The starting design is a 94-residue minibinder that holds its target, an HTH arsR-type domain-containing protein from Bacillota, with both a strand and helices. All structures and binding effects described here are computed, not measured.

Target sequence: MDWALIFKALGHSVRFQLYMSLLQGVEEMDCKAIGLDDAACCVVDFTRQFSLAQSTISHHLRILQDAGLITQKRSGTYSLYSVNAETLDAMKMFMATLHVYESDNHTHPVGVQGL

Starting binder sequence: MAEKIKLIAEIEVGGETFEFEFDLPRLTPETREEYAKAFEEELKKAVEELKKNPSAKNVAKIFSLMGIAVLDYLKTGDPDLVSHFFDVAGKLLE

Here is the predicted structure of the unmutated complex.
């Protein structure tokens, strides 16, 4: 696990949002309609979601892949991407115990587990 | 200037619980820019502390700030704070 590489890959607004889109599922991106894993998405779906050129999306996805945040699988002419479960689980371990609240209002704490 | 509050973060790392206080303005749509600036100052301090003393406590402080930034994104849909956290923290770990 290379945390420096992981953090650098997520240190870009587009790349962070691409990662979150894969993590949050694919119902709004129609990836399930092509018979793949719930978290798998093709580059075309991302170009529609972000209004960016396909080459730009592919570049960002490669950076996420090289950091170990996502995995790629080819299906015919499509490149399909999904979240790397090992990397996600490592990040979740730290986040699962986090509780955040305001010192002058203890009646409404915000816990990371409710994410 | 927005009302300033103390944001308390509790986190467990390696079986040990740490508690941190961060001085941030109360987050509203109107105070977002102030909040982001205050968050950046807290992150810079935490980064400098970790660089001087790589310890479980100082690592836990960085992950607390990560969680705060992720929560901000989930609440607002704005990626700027969380992507800035990762950019700064990634450069630190290099």
């Amino acid at each position: 696990m290379d945390w420096a590489l992981i953090f650098k890959a997520l240190g870009h607004s587009v790349r962070f949002q691409l990662y979150m889109s894969l993590l949050q599922g694919v119902e709004e991106m129609d990836c399930k309609a092509i018979g793949l894993d719930d978290a798998a998405c093709c580059v075309v779906d991302f170009t529609r979601q972000f209004s960016l050129a396909q080459s730009t999306i592919s570049h960002h996805l490669r950076i996420l892949q090289d950091a170990g945040l996502i995995t790629q699988k080819r299906s015919g002419t499509y490149s399909l991407y999904s979240v790397n479960a090992e990397t996600l689980d490592a990040m979740k371990m730290f986040m699962a115990t986090l509780h955040v609240y305001e010192s002058d209002n203890h009646t409404h704490p915000v816990g990371v587990q409710g994410l | 200037m927005a009302e300033k509050i103390k944001l308390i973060a509790e986190i467990e790392v390696g079986g040990e619980t740490f508690e941190f206080e961060f001085d941030l303005p109360r987050l509203t749509p109107e105070t977002r820019e102030e909040y982001a600036k205050a968050f950046e100052e807290e992150l810079k301090k935490a980064v400098e502390e970790l660089k001087k003393n790589p310890s479980a406590k100082n690592v836990a402080k960085i992950f607390s700030l990560m969680g705060i930034a992720v929560l901000d994104y989930l609440k607002t849909g704005d990626p700027d704070l969380v992507s800035h956290f990762f950019d700064v923290a990634g450069k630190l770990l290099e």

The binder's first strand pairs through backbone hydrogen bonds with the target's Thr97 to Ser103. Its second and third helices cover a largely nonpolar surface that includes the target's Phe7, Phe16, Met20, Phe94 and Met95. At the edges, binder Arg26 forms salt bridges with target Glu102 and Asp104, and binder Glu94 forms one with target Lys8. Each trial mutates the best binder so far, the incumbent, and is compared with it.

With p.Arg26His, p.Phe63Leu and p.Leu71Gln introduced, predicted affinity holds steady. In the binder's loop, His26 gives up both of the arginine's salt bridges. In the second helix, Leu63 keeps target Phe94 but no longer reaches Phe7, while Gln71, like the leucine before it, only grazes target Val100. Binder Met66 picks up target Phe94, which may offset some of the lost packing. The starting design remains the incumbent.

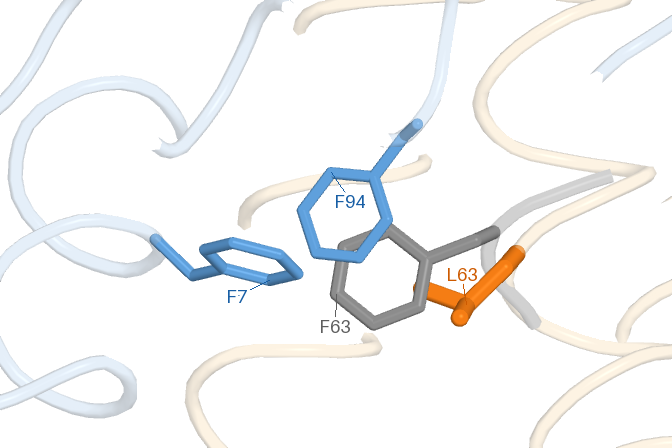
The p.Phe63Leu site beside target Phe7 and Phe94, with the old side chain in gray, the new one in orange and target residues in blue. These views use one predicted model apiece and draw its polar contacts as dashes; the text goes by what most predictions agree on, which may be fewer bonds.

The variant p.Ala89Tyr shows a large decrease in predicted affinity. Ala89, in the binder's third helix, rests against target Phe7, and with tyrosine there the complex can no longer be modelled with confidence. The likely explanation is that a space suited to a methyl group cannot take a phenol ring. The mutation is dropped.

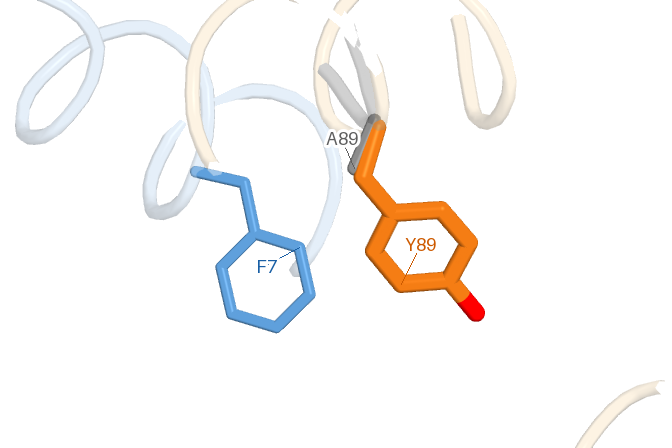
The p.Ala89Tyr site with target Phe7.

The variant carrying p.Ile11Phe and p.Ser64Ala is predicted to bind more strongly. On the binder's first strand, Ile11 packs against target Leu98 alone, whereas Phe11 also reaches Phe94 and Met95. Position 64, in the second helix, just brushes target Leu98 as either serine or alanine. Some neighboring contacts lapse, including that of binder Val13 with target Phe94. A broad ring filling a nonpolar hollow is a plausible source of the gain, though neither mutation is tested alone. Both enter the incumbent.

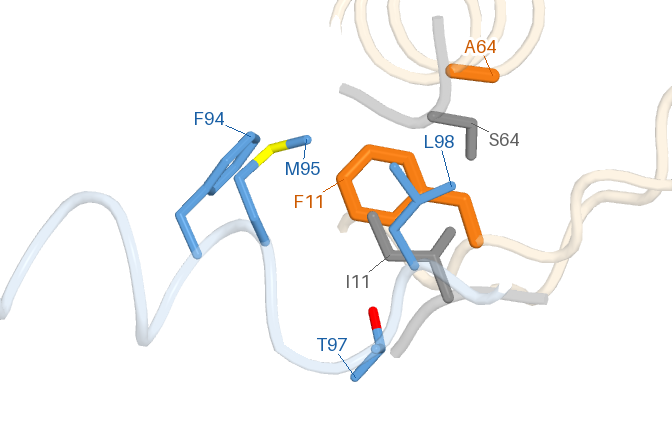
The p.Ile11Phe and p.Ser64Ala sites with target Phe94, Met95, Thr97 and Leu98.

Against this target, p.Ile8Thr is a predicted improvement. This first-strand position keeps its backbone pairing and its packing with target Tyr101, but a simple contact with target Ser103 becomes a hydrogen bond. Threonine retains the branched shape that suits a strand while offering a hydroxyl to a polar neighbor, which probably explains the benefit. Thr8 is carried forward.

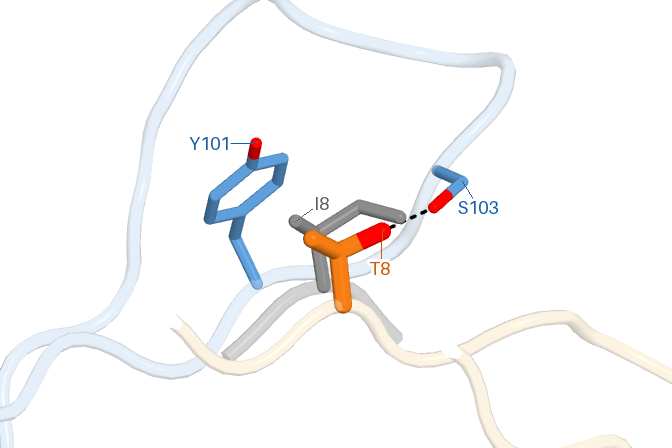
The p.Ile8Thr site with target Tyr101 and Ser103.

Together, p.Glu10Arg and p.Phe63Leu are predicted to be strongly affinity-reducing. Arg10 preserves the strand's backbone bond to target His99 but loses the glutamate's hydrogen bond and packing with Tyr101. Binder Phe63 spans target Trp3, Phe7 and Phe94, while Leu63 reaches only Phe94. Thinning this aromatic cluster could be costly, but the same leucine is tolerated in the first trial, so its effect may depend on its surroundings. Neither mutation is kept.

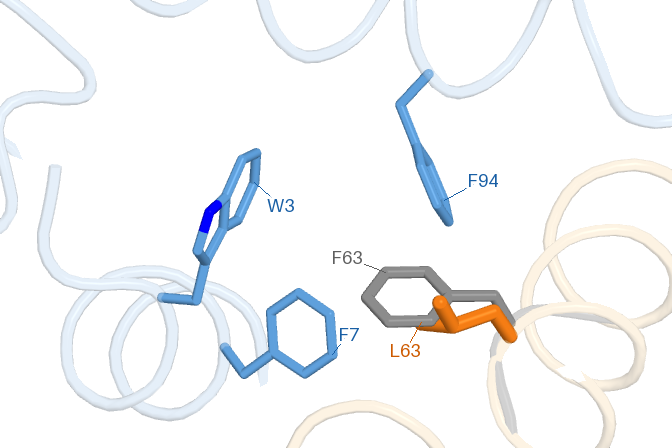
The p.Phe63Leu site with target Trp3, Phe7 and Phe94.

With p.Asp87Asn and p.Ala89Glu introduced, predicted affinity falls sharply. In the incumbent's third helix, Asp87 lies against target Gly11 and Ala89 against Phe7; the variant yields no reliable binding arrangement. Glutamate would bring both bulk and charge to a tight nonpolar spot, making it the likelier cause, although the asparagine cannot be cleared. The incumbent stands.

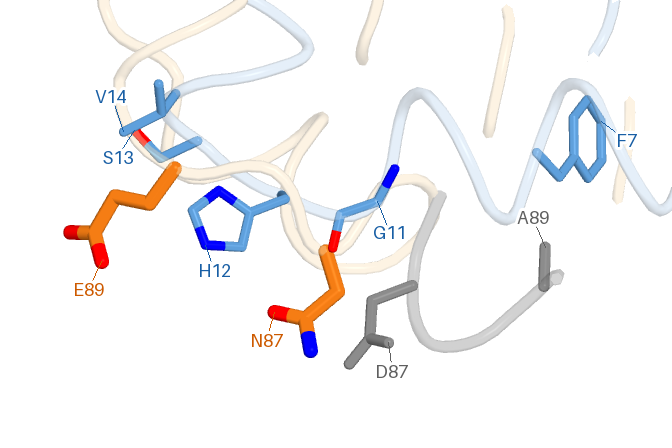
The p.Asp87Asn and p.Ala89Glu variant laid onto the earlier design's pose, near target Phe7, Gly11, His12, Ser13 and Val14.

The variant with p.Glu10Arg, p.Val13Tyr and p.Ser83Ala shows increased predicted affinity. Arg10 again keeps only the backbone bond to target His99. Further along the strand, Val13 has no lasting contact, but Tyr13 reaches target Met93 and Phe94. In the third helix, Ala83 adds target Gly11 to the serine's contacts with His12 and Ser13, and nearby binder Asp80 gains a hydrogen bond to target Ser13. The added ring and a snugger helix may both contribute, but the credit cannot be divided. All three mutations join the incumbent.

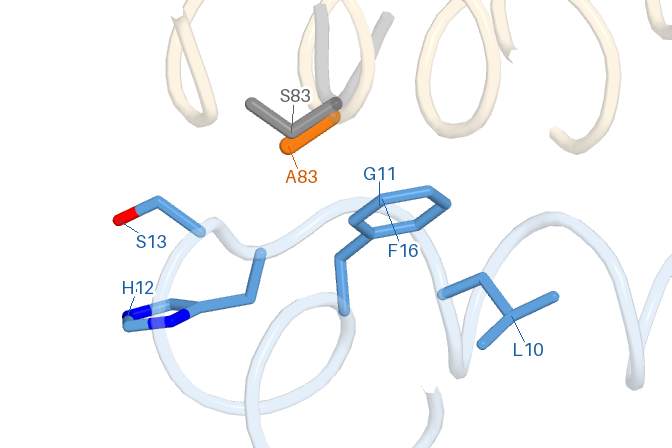
The p.Ser83Ala site with target Leu10, Gly11, His12, Ser13 and Phe16.

The combination of p.Glu3Lys, p.Asn58Ser and p.Asp87Gly is expected to bind about as strongly as the incumbent. Binder positions 3, in a loop, and 58, in the second helix, have no persistent target contact before or after. Gly87 only skims target Phe7 and Gly11, where aspartate lies against Gly11. That side chain therefore seems dispensable, but the mutations are not retained.

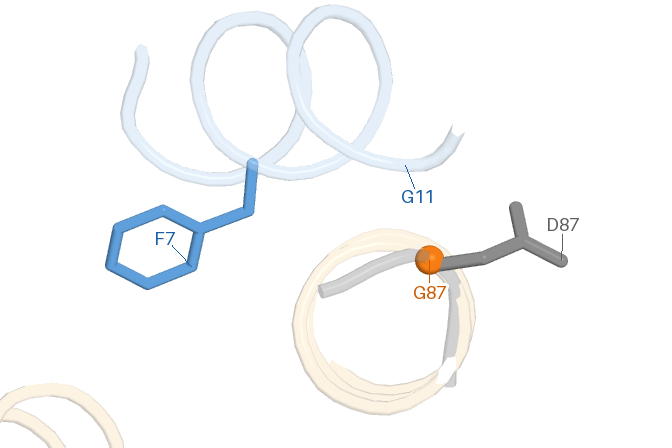
The p.Asp87Gly site with target Phe7 and Gly11.

For binding to the target, p.Val82His is a large predicted impairment. Histidine still touches target Phe16 from the third helix, as valine does, but binder Phe86 loses Phe16, Tyr73 loses target Met20 and Tyr13 loses target Phe94. The larger, more polar ring appears to unsettle the packing around it, so retaining one contact is not enough. Val82 stays.

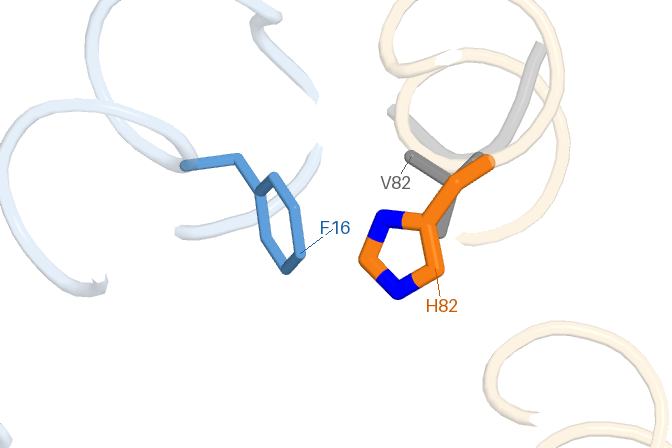
The p.Val82His site with target Phe16.

As a set, p.Glu3Lys, p.Pro79Ile and p.Glu94Gln are predicted to be strongly affinity-reducing. Lys3 remains out of contact. Pro79, at the start of the binder's third helix, fits against target Ser13 and Gln17, whereas Ile79 holds neither, and the adjacent Asp80 loses its bond to target Ser13. At the binder's tail, Gln94 loses the glutamate's packing and salt bridge with target Lys8. Proline's compact, rigid ring may help seat the helix, though this trial alone cannot single it out. The set is discarded.

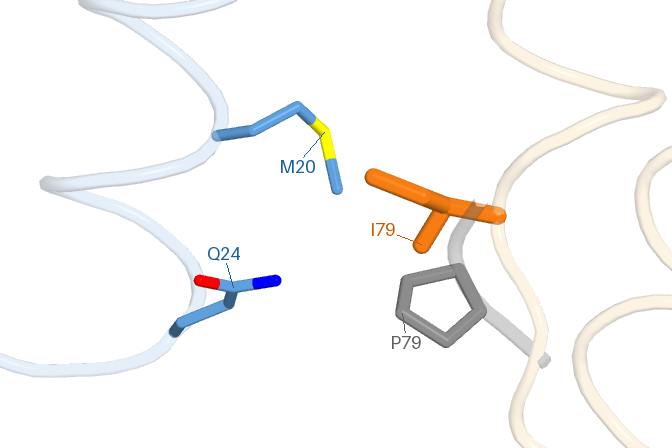
The p.Pro79Ile site, with the old binder laid onto the new pose and target Met20 and Gln24 drawn.

With p.Glu3Lys introduced alone, predicted affinity is essentially unchanged. Neither side chain engages the target from this binder loop, so reversing the charge appears to matter little. The incumbent keeps Glu3.

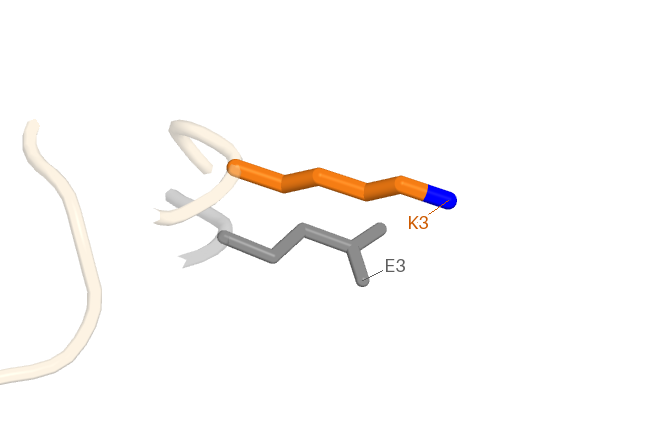
The p.Glu3Lys site, with no target residue close enough to be drawn.

The variant p.Glu94Gln roughly matches the incumbent in predicted affinity. Glutamine still lies against target Lys8 but cannot form the salt bridge. Charge pairs at an interface's edge compete with water and often contribute little, as seems true here. With both this mutation and p.Glu3Lys neutral on their own, p.Pro79Ile becomes the main suspect in their combined loss. Glu94 stays.

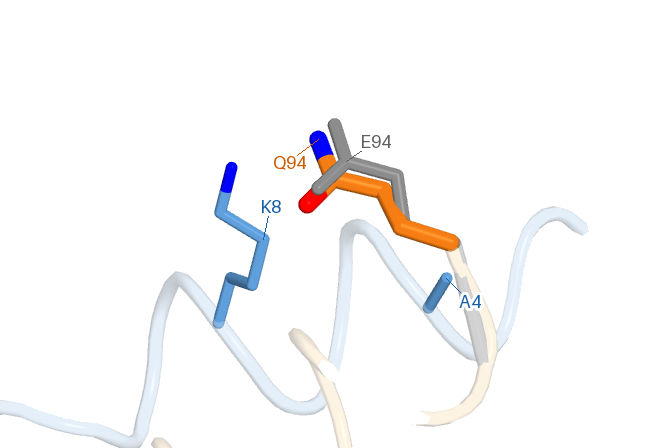
The p.Glu94Gln site with target Ala4 and Lys8.

The variant combining p.Phe63Leu, p.Tyr73Leu and p.Glu94Gln is predicted to bind much less strongly. This time Leu63 retains the contacts with target Trp3, Phe7 and Phe94, and Gln94 again forgoes the salt bridge to target Lys8. In the second helix, Tyr73 covers target Phe16 and Met20, but Leu73 scarcely reaches Phe16 and leaves Met20. Losing that broad ring is a plausible cause, although a contribution from Leu63 remains possible. Nothing is carried forward.

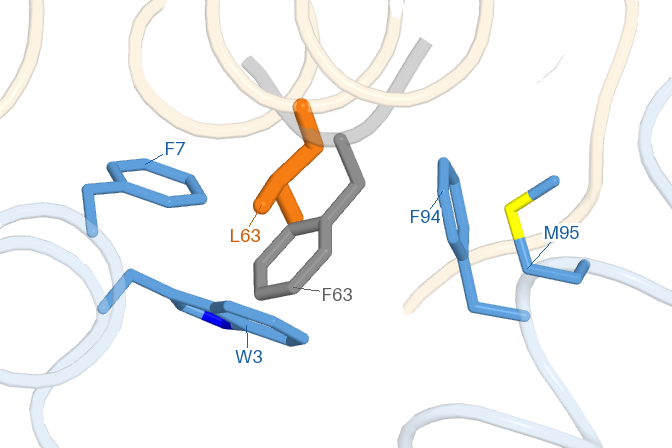
The p.Phe63Leu site with target Trp3, Phe7, Phe94 and Met95.

At this interface, p.Leu7Lys is a predicted wash. Leucine only grazes target Tyr101 to Ser103 from the first strand, while lysine packs against target Glu102 and forms a salt bridge with it. Meanwhile, binder Thr8 loses its hydrogen bond to target Ser103, so the two changes may cancel. Leu7 is retained.

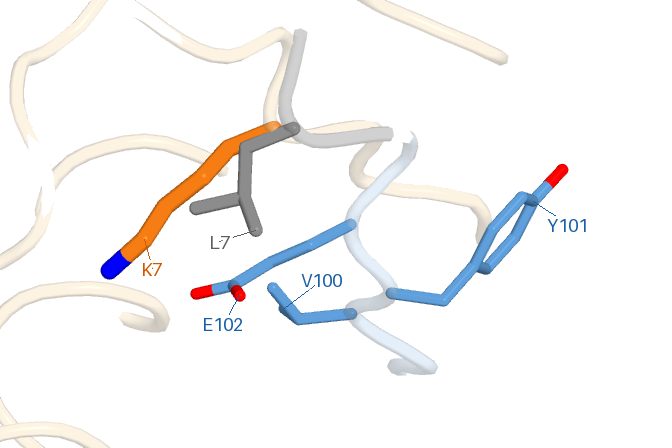
The p.Leu7Lys site with target Val100, Tyr101 and Glu102.

The mutations p.Arg26Lys, p.Ile68Met and p.Leu74Glu are jointly predicted to be affinity-neutral. Lys26 fails to maintain the arginine's salt bridge with target Glu102. In the second helix, Met68 covers target Val100 as isoleucine does, and Glu74 gives up a faint contact with target Met20, which binder Tyr73 also loses. The result suggests some latitude in these contacts. The incumbent is unchanged.

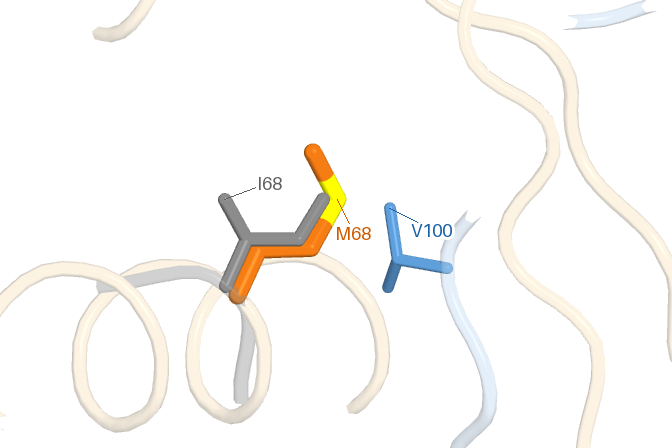
The p.Ile68Met site with target Val100.

With p.Lys91Thr introduced, predicted affinity stays level. In the third helix, a lysine that hardly meets target Lys8 becomes a threonine that hydrogen-bonds to it, and binder Asp87 gains a salt bridge to the same residue. The pairing looks favorable, yet these polar bonds may only replace ones made with water. The mutation is not adopted.

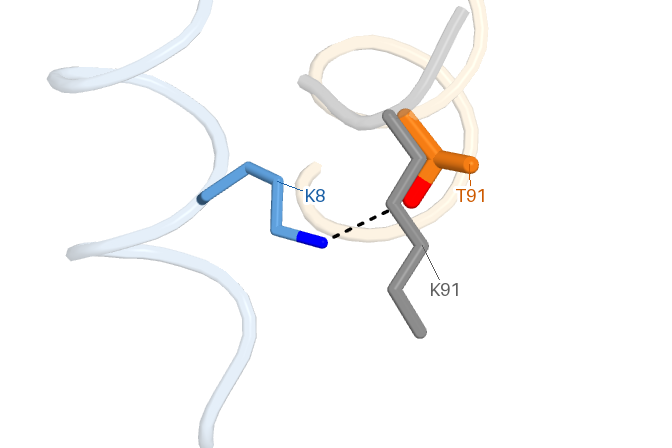
The p.Lys91Thr site with target Lys8.

The variant with p.Tyr13Phe and p.Ala89Met shows a steep drop in predicted affinity. Binder Phe13 keeps target Phe94 but loses Met93. Met89 presses on target Phe7, which the incumbent's alanine barely reaches, while binder Met66 loses Phe7 and Ala83 loses target Gly11. Crowding at position 89 would fit the tyrosine and glutamate results, though the missing hydroxyl at 13 may also matter. Both mutations are set aside.

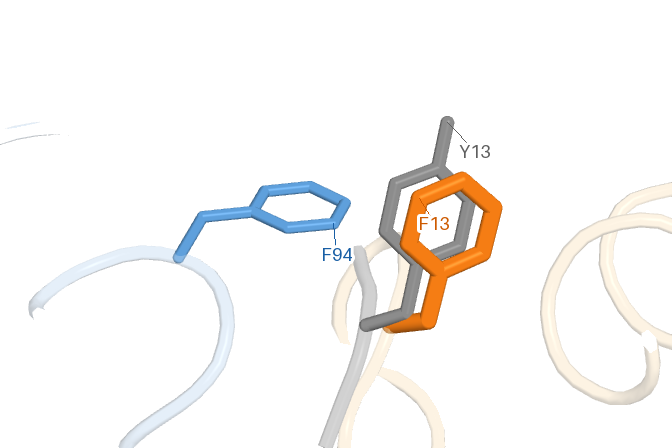
The p.Tyr13Phe site with target Phe94, the old binder laid onto the new pose.

The variant carrying p.Lys6Leu, p.Glu19Asp and p.Gly90Trp is expected to bind about as well as the incumbent. Leu6 keeps the strand's backbone bond to target Ser103 and adds packing there. On the second strand, the shorter Asp19 loses the hydrogen bond to target Tyr101. In the third helix, Trp90 lies against target Phe7 and Lys8, which glycine only skims, but binder Phe86 loses target Phe16. Gains and losses may balance, and the incumbent stays.

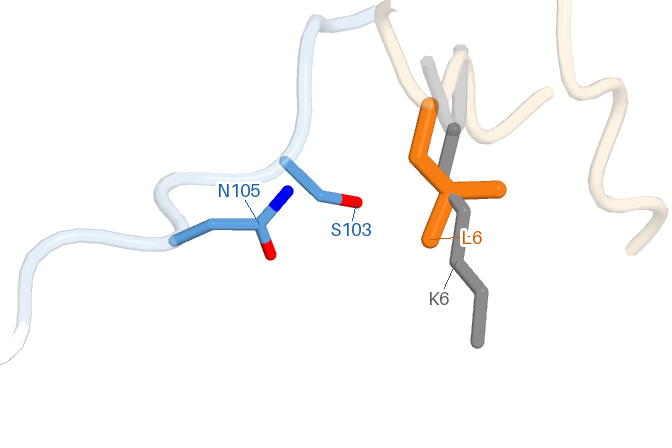
The p.Lys6Leu site with target Ser103 and Asn105.

The best design overall carries p.Ile8Thr, p.Glu10Arg, p.Ile11Phe, p.Val13Tyr, p.Ser64Ala and p.Ser83Ala. Its interface is modelled with confidence, and it is predicted to bind far better than the starting design.

Final binder sequence: MAEKIKLTARFEYGGETFEFEFDLPRLTPETREEYAKAFEEELKKAVEELKKNPSAKNVAKIFALMGIAVLDYLKTGDPDLVAHFFDVAGKLLE

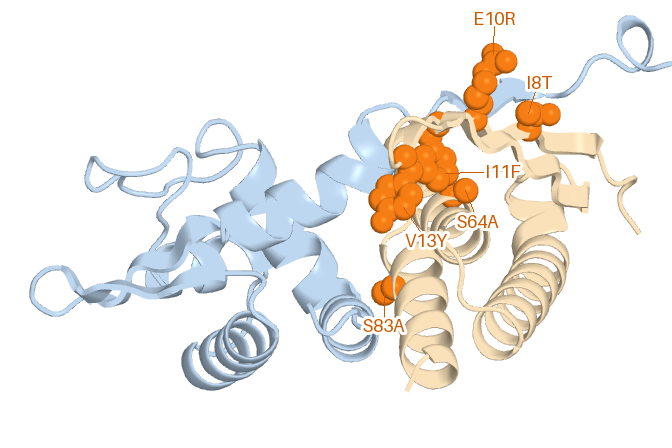
The whole final complex, with the target in pale blue, the binder in pale orange and the side chains that differ from the start as orange spheres.

For this target, the predictions favor a binder strand paired along target Thr97 to Ser103, with a small hydroxyl-bearing residue at binder position 8 facing Ser103. They favor aromatic rings at binder positions 11 and 13 over target Met93, Phe94 and Leu98, although those rings arrive alongside other mutations. On the helices, the best design keeps Phe63, Tyr73 and Phe86 over the target's Trp3, Phe7, Phe16 and Met20, with compact residues where the third helix comes close: Pro79, Val82, Ala83 and Ala89.

The predictions argue against enlarging binder position 89, putting histidine at 82 and, less directly, replacing Pro79 or shrinking the rings at 63 and 73. Making or breaking salt bridges to target Lys8 and Glu102 has little computed effect, so close nonpolar fit deserves attention before charge pairs at the rim.